# Fitting a helical minibinder to an archaeal shikimate kinase

A surface that mixes oily side chains with charges of both signs poses a double problem: a binder must cover the nonpolar patches without stranding the charged groups beside them. The largely helical site considered here, on a shikimate kinase from the Asgard group, is such a surface. All structures and outcomes below come from computation, and none has been measured.

Target sequence: MKNIALIGFMGTGKTVVGQALSSSINRPFVDTDLLIQKRAGKTIRQIFDSDGEQRFRDLESEVIEEVSGLDGYVISHGGGAVLRPENRWNIRKNSIVILLRASATTVFSRVSRSGERPLLTDRDRFDKICSLLRAREELYYKTMDLVIDTDSMTVLEVVEAIRRRLSL

Starting binder, 79 residues: MTEKEKKEAKKKFREMIKFIKKNGDDPDKIKEFLLDKLYLFVNREAVRLFASEVKKAPGISDAAREVAKDFIFILYELI

This is the structural model for those sequences.
């Protein structure tokens, strides 16, 4: 039984949607970012601060390879899970991959932990934020099997959209 | 990045750190300044270079350093 893998930028609700989907279809759930933190004994922010990005990415690849051996799980992947080619292969080999997509303004406001919509009044800043997201967006599209636009949806609506598309 | 590109990037990042040091009592001013410098972060290597310069720079207040670290983390989540 293939896994259901959720990918997308941080702040698109992958964990909350993944947990709700898991309960709704009665399948087990795992969050790779939580596994990374458990393995490191640190938060993701602490890993970045003390050990650096490269160490975090190495842990991420280890965890992704490990969870790629699961069957019938709902798996939430971190926002950067798609950066390395070997990770994209491991995610795709035994999963139906769902991209949870949000607008650039939503992603930025969520990642920065700001309720402010900085793009409403500054087109130059908006263009730069969109440019930053573009390379990673391309990797999400390379990895995904289908996409759900989440901006105007509740968690339950996203879960129902996933269930309809997968006939679950 | 080429060695020439790294050298030019480090020079610009050190100028940014001077601003951060000078404005250590005004986190919001630092945040707006860093947002105006988003164009400098063309890839993750540039982000890693900036993170390295921030980490080793003396004279940054704890509050200003946390603002810079928050910005660096945001960049890692986007790029």
């Amino acid at each position: 039984m293939k896994n259901i893998a959720l990918i997308g930028f941080m702040g698109t609700g992958k964990t909350v949607v993944g947990q709700a989907l898991s309960s709704s279809i009665n399948r087990p759930f795992v969050d790779t970012d939580l596994l990374i933190q458990k393995r490191a004994g640190k938060t993701i922010r602490q890993i970045f601060d003390s050990d650096g990005e490269q160490r975090f990415r190495d842990l991420e690849s280890e965890v992704i390879e490990e969870v790629s051996g699961l069957d019938g799980y709902v798996i939430s992947h971190g926002g950067g899970a798609v950066l390395r080619p070997e990770n994209r292969w491991n995610i795709r080999k035994n999963s139906i991959v769902i991209l949870l997509r949000a607008s650039a303004t939503t992603v930025f406001s969520r990642v920065s932990r700001s309720g402010e919509r900085p793009l409403l009044t500054d087109r130059d800043r908006f263009d730069k934020i969109c440019s930053l997201l573009r390379a990673r967006e391309e990797l999400y599209y390379k990895t995904m099997d289908l996409v759900i636009d989440t901006d105007s949806m509740t968690v339950l609506e996203v879960v129902e959209a996933i269930r309809r598309r997968l006939s679950l | 990045m080429t060695e020439k590109e790294k050298k030019e990037a480090k020079k610009k990042f050190r100028e940014m750190i001077k601003f951060i040091k000078k404005n250590g009592d005004d986190p919001d001013k630092i945040k707006e300044f860093l947002l105006d410098k988003l164009y400098l972060f063309v890839n993750r290597e540039a982000v890693r270079l900036f993170a390295s310069e921030v980490k080793k720079a003396p004279g940054i207040s704890d509050a200003a350093r946390e603002v810079a670290k928050d910005f660096i983390f945001i960049l890692y989540e986007l790029i």

Each trial makes one or two replacements in the parent sequence, meaning the best design up to that point, and is judged against it.

## Trial 1: Y76R

What happens when arginine replaces the tyrosine at position 76, in binder helix 4?

Prediction: Binding is predicted to be much weaker. Y76 lies against target F48 and E53 and forms a backbone hydrogen bond with target R136, whereas the arginine variant cannot be placed reliably. Arginine might seem a partner for E53, but the aromatic ring probably matters more. The parent sequence stays.

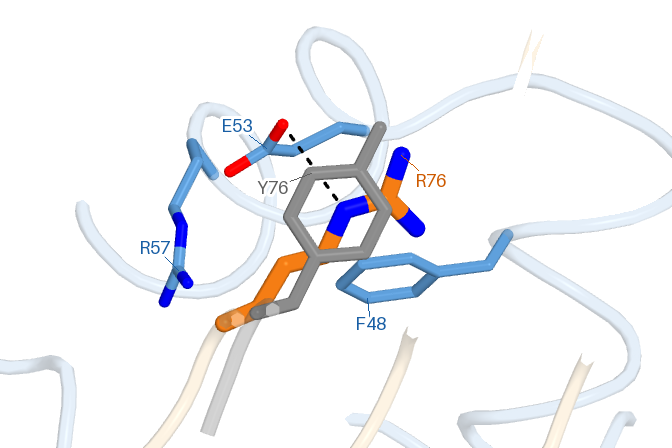
Y76R beside target F48, E53 and R57, with the old side chain gray, the new one orange and target residues blue. The close-ups each come from a single predicted structure, whose polar contacts are dashed; the text counts only contacts that most of the models share.

## Trial 2: K69L

How does the design fare with leucine for the lysine at 69, also in helix 4?

Prediction: The replacement is predicted to destabilize the complex severely and is dropped. K69 rests against target D49; with leucine, no dependable binding arrangement emerges. A likely reason is that a hydrocarbon offers the carboxylate neither an opposite charge nor a hydrogen bond.

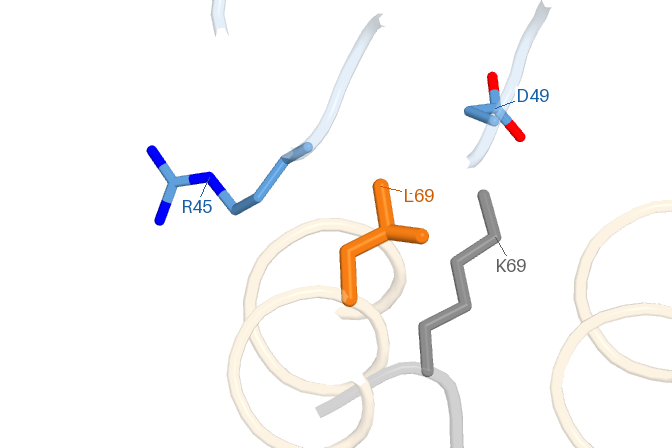
K69L with target R45 and D49.

## Trial 3: K69R

And if the same lysine becomes arginine?

Prediction: This replacement is predicted to be neutral, so lysine remains. R69 only grazes target R45 and D49. Taken with the leucine result, this suggests that positive charge near D49 counts for more than close contact.

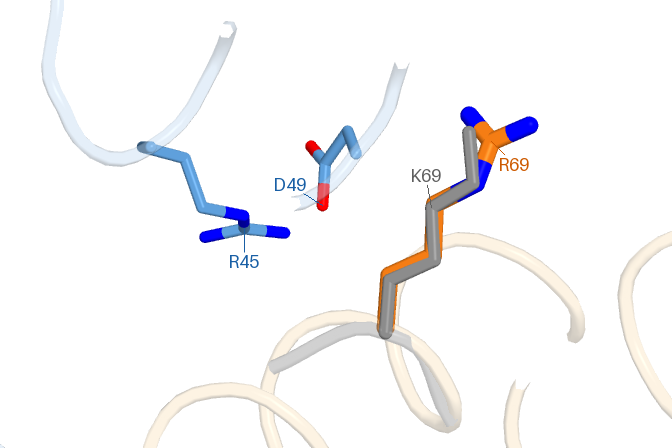
K69R with target R45 and D49.

## Trial 4: D70Q

What follows from exchanging the neighboring aspartate for glutamine?

Prediction: Predicted binding is far weaker, and the parent sequence stands. Binder D70 forms a salt bridge with target R45. Glutamine can hydrogen-bond but carries no charge, and the variant's position on the target becomes uncertain. The ion pair seems to help anchor helix 4.

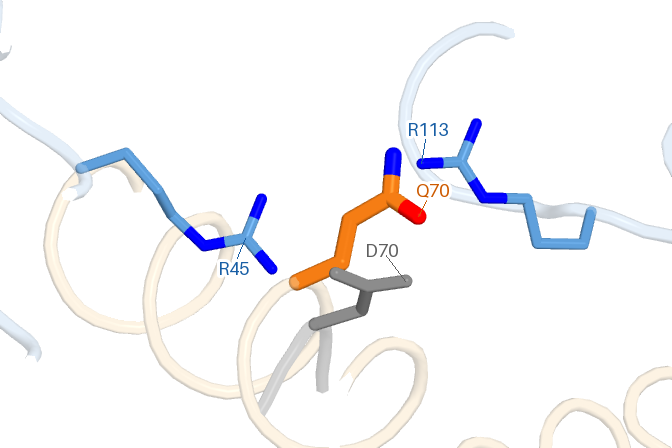
D70Q with target R45 and R113.

## Trial 5: E77P

What does proline do in place of glutamate 77, near the end of helix 4?

Prediction: It is predicted to be strongly deleterious and is discarded. E77 touches target M10 and V111 and makes a backbone hydrogen bond with target R136. The proline variant yields no trustworthy model of the complex. Lacking an amide hydrogen, proline may distort the last helical turn, where the backbone itself meets the target.

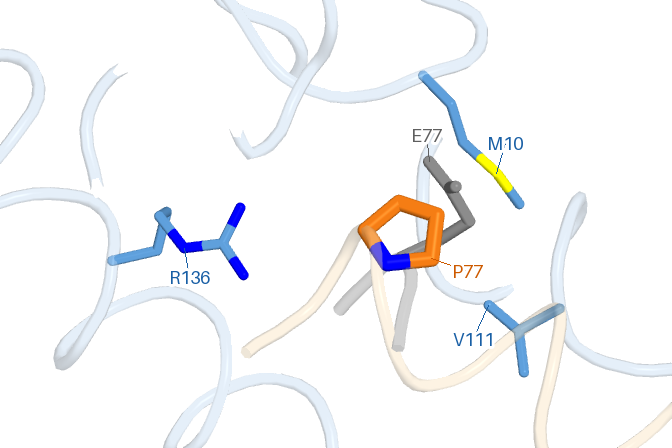
E77P with target M10, V111 and R136.

## Trial 6: R48I and L78W

What is the joint effect of isoleucine at 48, in binder helix 3, and tryptophan at 78, in helix 4?

Prediction: Together they are predicted to destabilize the complex greatly, and neither is kept. In the parent sequence, R48 pairs with target E53, while L78 sits against target F108, V111 and L133. The variant has no reliable placement. Loss of the salt bridge, crowding by the large indole ring, or both could be responsible.

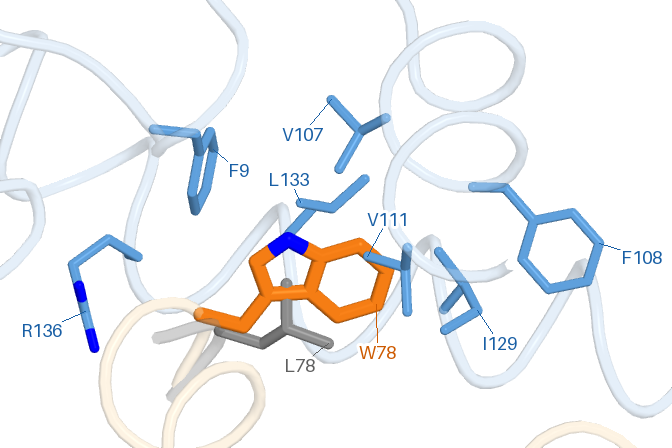
L78W with target F9, V107, F108, V111, L133 and R136.

## Trial 7: L78F

How does phenylalanine compare with leucine at 78?

Prediction: Predicted binding is weaker, so leucine stays. The ring keeps target V111 and L133, gives up F108, and reaches F9, M10 and V107. Elsewhere, binder L35 gains contact with target S112 and binder Y76 gains a backbone hydrogen bond with target R57, but binder I74 and E77 lose target S112 and V111, respectively. The bulkier residue may be nudging its neighbors out of place; touching more residues need not mean fitting better.

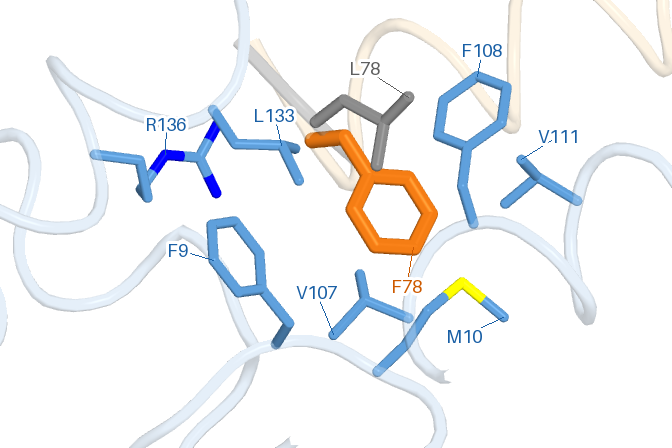
L78F with target F9, M10, V107, F108, V111, L133 and R136.

## Trial 8: L78I

What about isoleucine at that position?

Prediction: Isoleucine is predicted to stabilize the complex, and it enters the parent sequence. It leaves target F108 and V111, keeps L133 and adds L132, while binder I79 loses its backbone hydrogen bond with target R136. These contacts alone do not explain the gain. Since the isomers differ in where they branch, shape is the likely cause.

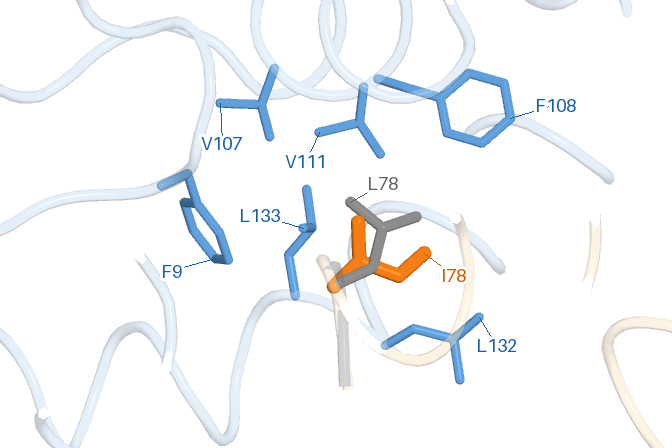
L78I with target F9, V107, F108, V111, L132 and L133.

## Trial 9: Y39D

What results when aspartate replaces tyrosine 39, in binder helix 2?

Prediction: Predicted binding is stronger, and D39 is carried forward. The tyrosine hardly reaches target K128, whereas aspartate lies against it and forms a salt bridge. Trading a loosely engaged ring for a complementary charge plausibly accounts for the improvement.

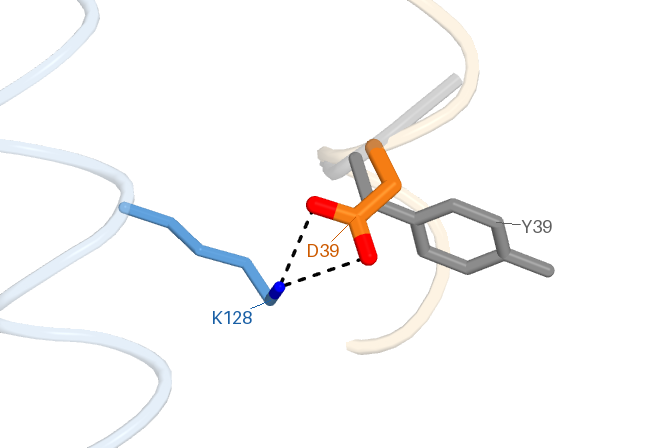
Y39D with target K128.

## Trial 10: Y76W

What changes with tryptophan at 76?

Prediction: Predicted binding is essentially unchanged, and tyrosine is retained. W76 preserves the contacts with target F48 and E53 and the backbone hydrogen bond with target R136. The position appears to accommodate a larger aromatic ring without rewarding it.

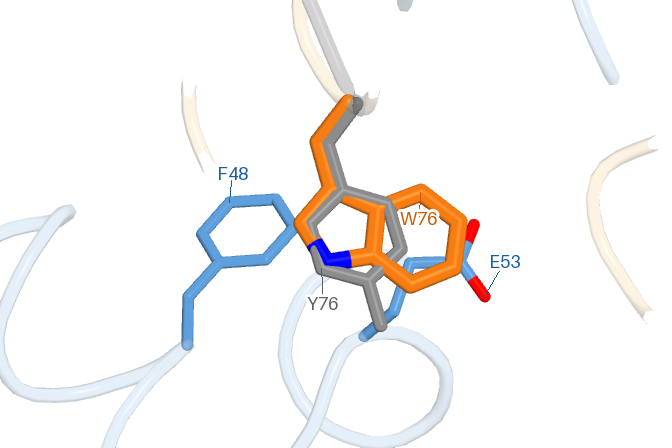
Y76W with target F48 and E53.

## Trial 11: E32D and E66A

How does the design respond to aspartate at 32, in helix 2, together with alanine at 66, in helix 4?

Prediction: The pair is predicted to be neutral and is not adopted. D32 keeps the salt bridge with target R125 and also makes a backbone hydrogen bond to it. A66 gives up the salt bridge with target R45 and scarcely touches it. E66 may be dispensable while binder D70 is present, although a gain at one position could mask a loss at the other.

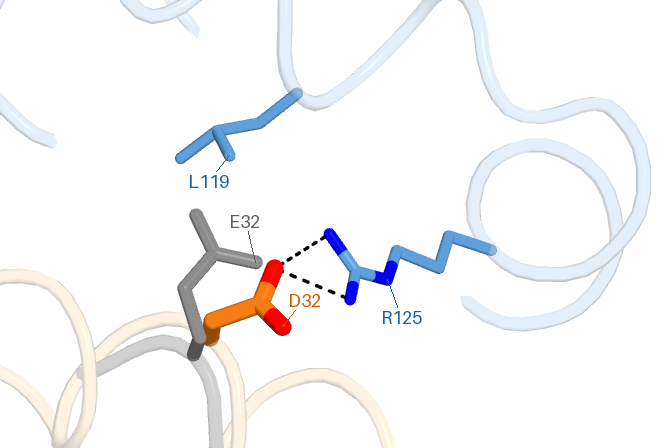
E32D with target L119 and R125.

## Trial 12: Y76F and E77Q

What happens when phenylalanine at 76 is combined with glutamine at 77?

Prediction: The combination is predicted to be beneficial, and both replacements join the parent sequence. The contacts stay the same: F76 meets target F48 and E53, Q77 meets target M10 and V111, and both keep backbone hydrogen bonds with target R136. Shedding a hydroxyl and a charge may lower the cost of removing water near nonpolar residues, but neither replacement can be credited alone.

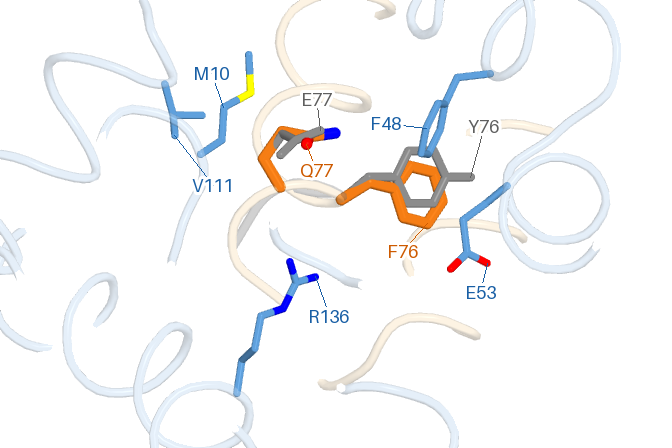
Y76F and E77Q with target M10, F48, E53, V111 and R136.

## Trial 13: L35M

How does methionine perform in place of leucine 35, in helix 2?

Prediction: It makes little difference to predicted binding, so leucine remains. L35 leans on target R125, and the longer methionine also reaches target F108 and L119. The cost of ordering a flexible side chain may offset the added contact.

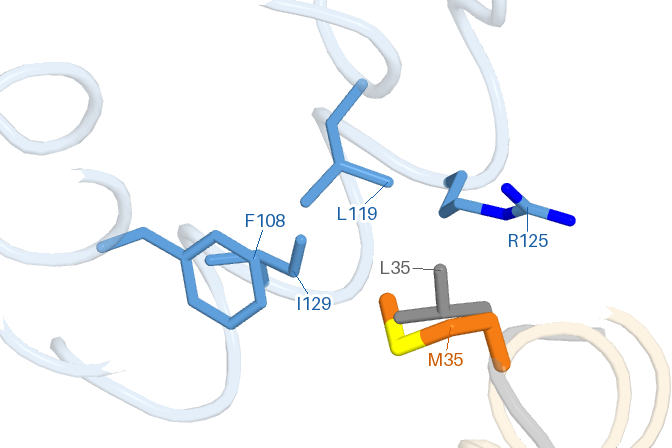
L35M with target F108, L119, R125 and I129.

## Trial 14: L38R

What is the effect of arginine at 38, one turn along the same helix?

Prediction: A large destabilization of the complex is predicted, and the replacement is dropped. L38 nestles against target K128 and I129; arginine keeps K128 but trades I129 for L132, and the binder shifts. Target R125 loses its salt bridge with binder D36 and its backbone hydrogen bond with binder E32, pairing with binder D28 instead. Binder K31 meets target L119 and approaches the like charge of R125, while binder I74 loses target V111. A cation probably suits this nonpolar spot beside a lysine poorly.

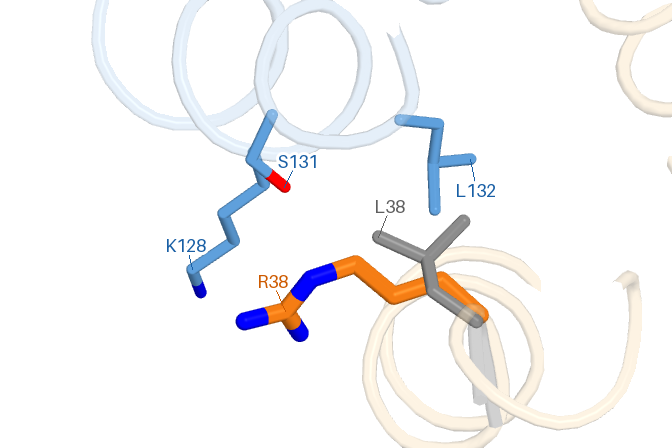
L38R with target K128, S131 and L132, the old binder overlaid on the new pose.

## Trial 15: I74M

What comes of methionine for isoleucine 74, in helix 4?

Prediction: The replacement is predicted to be neutral, leaving the parent sequence as it is. Both side chains contact target F108, V111 and S112, suggesting that either supplies adequate nonpolar cover.

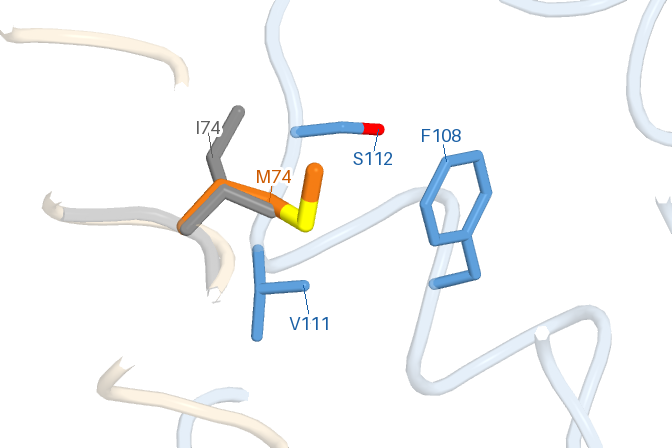
I74M with target F108, V111 and S112.

## The resulting design

The best design carries Y39D, Y76F, E77Q and L78I. Its predicted binding is much stronger than that of the starting binder, and its interface is modelled with confidence.

Final sequence: MTEKEKKEAKKKFREMIKFIKKNGDDPDKIKEFLLDKLDLFVNREAVRLFASEVKKAPGISDAAREVAKDFIFILFQII

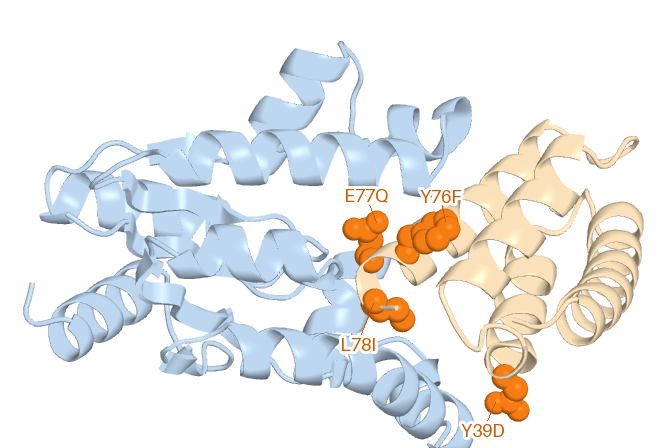
The final complex, with the target pale blue, the binder pale orange and side chains that differ from the start as orange spheres.

## What this target wants

The predictions favor a nonpolar face on binder helix 4. An aromatic residue suits 76, against target F48; isoleucine or methionine suits 74; and isoleucine outperforms leucine and phenylalanine at 78, beside target L132 and L133. F76 with Q77 is the preferred pairing. Binder F73, never varied, covers target I44, R45 and F48.

Around that face, the models favor complementary charges: aspartate at 70 for target R45, lysine or arginine at 69 for target D49, and aspartate at 39 near target K128, although the final model shows that last contact without its salt bridge. Binder E32 and D36 pair with target R125, and binder R44 and R48 with target E53, though none is tested alone. Leucine suits 38, and leucine or methionine suits 35.

The predictions argue against removing the charge at 69 or 70, placing arginine at 38 or 76, putting a bulky ring at 78, and introducing proline at 77.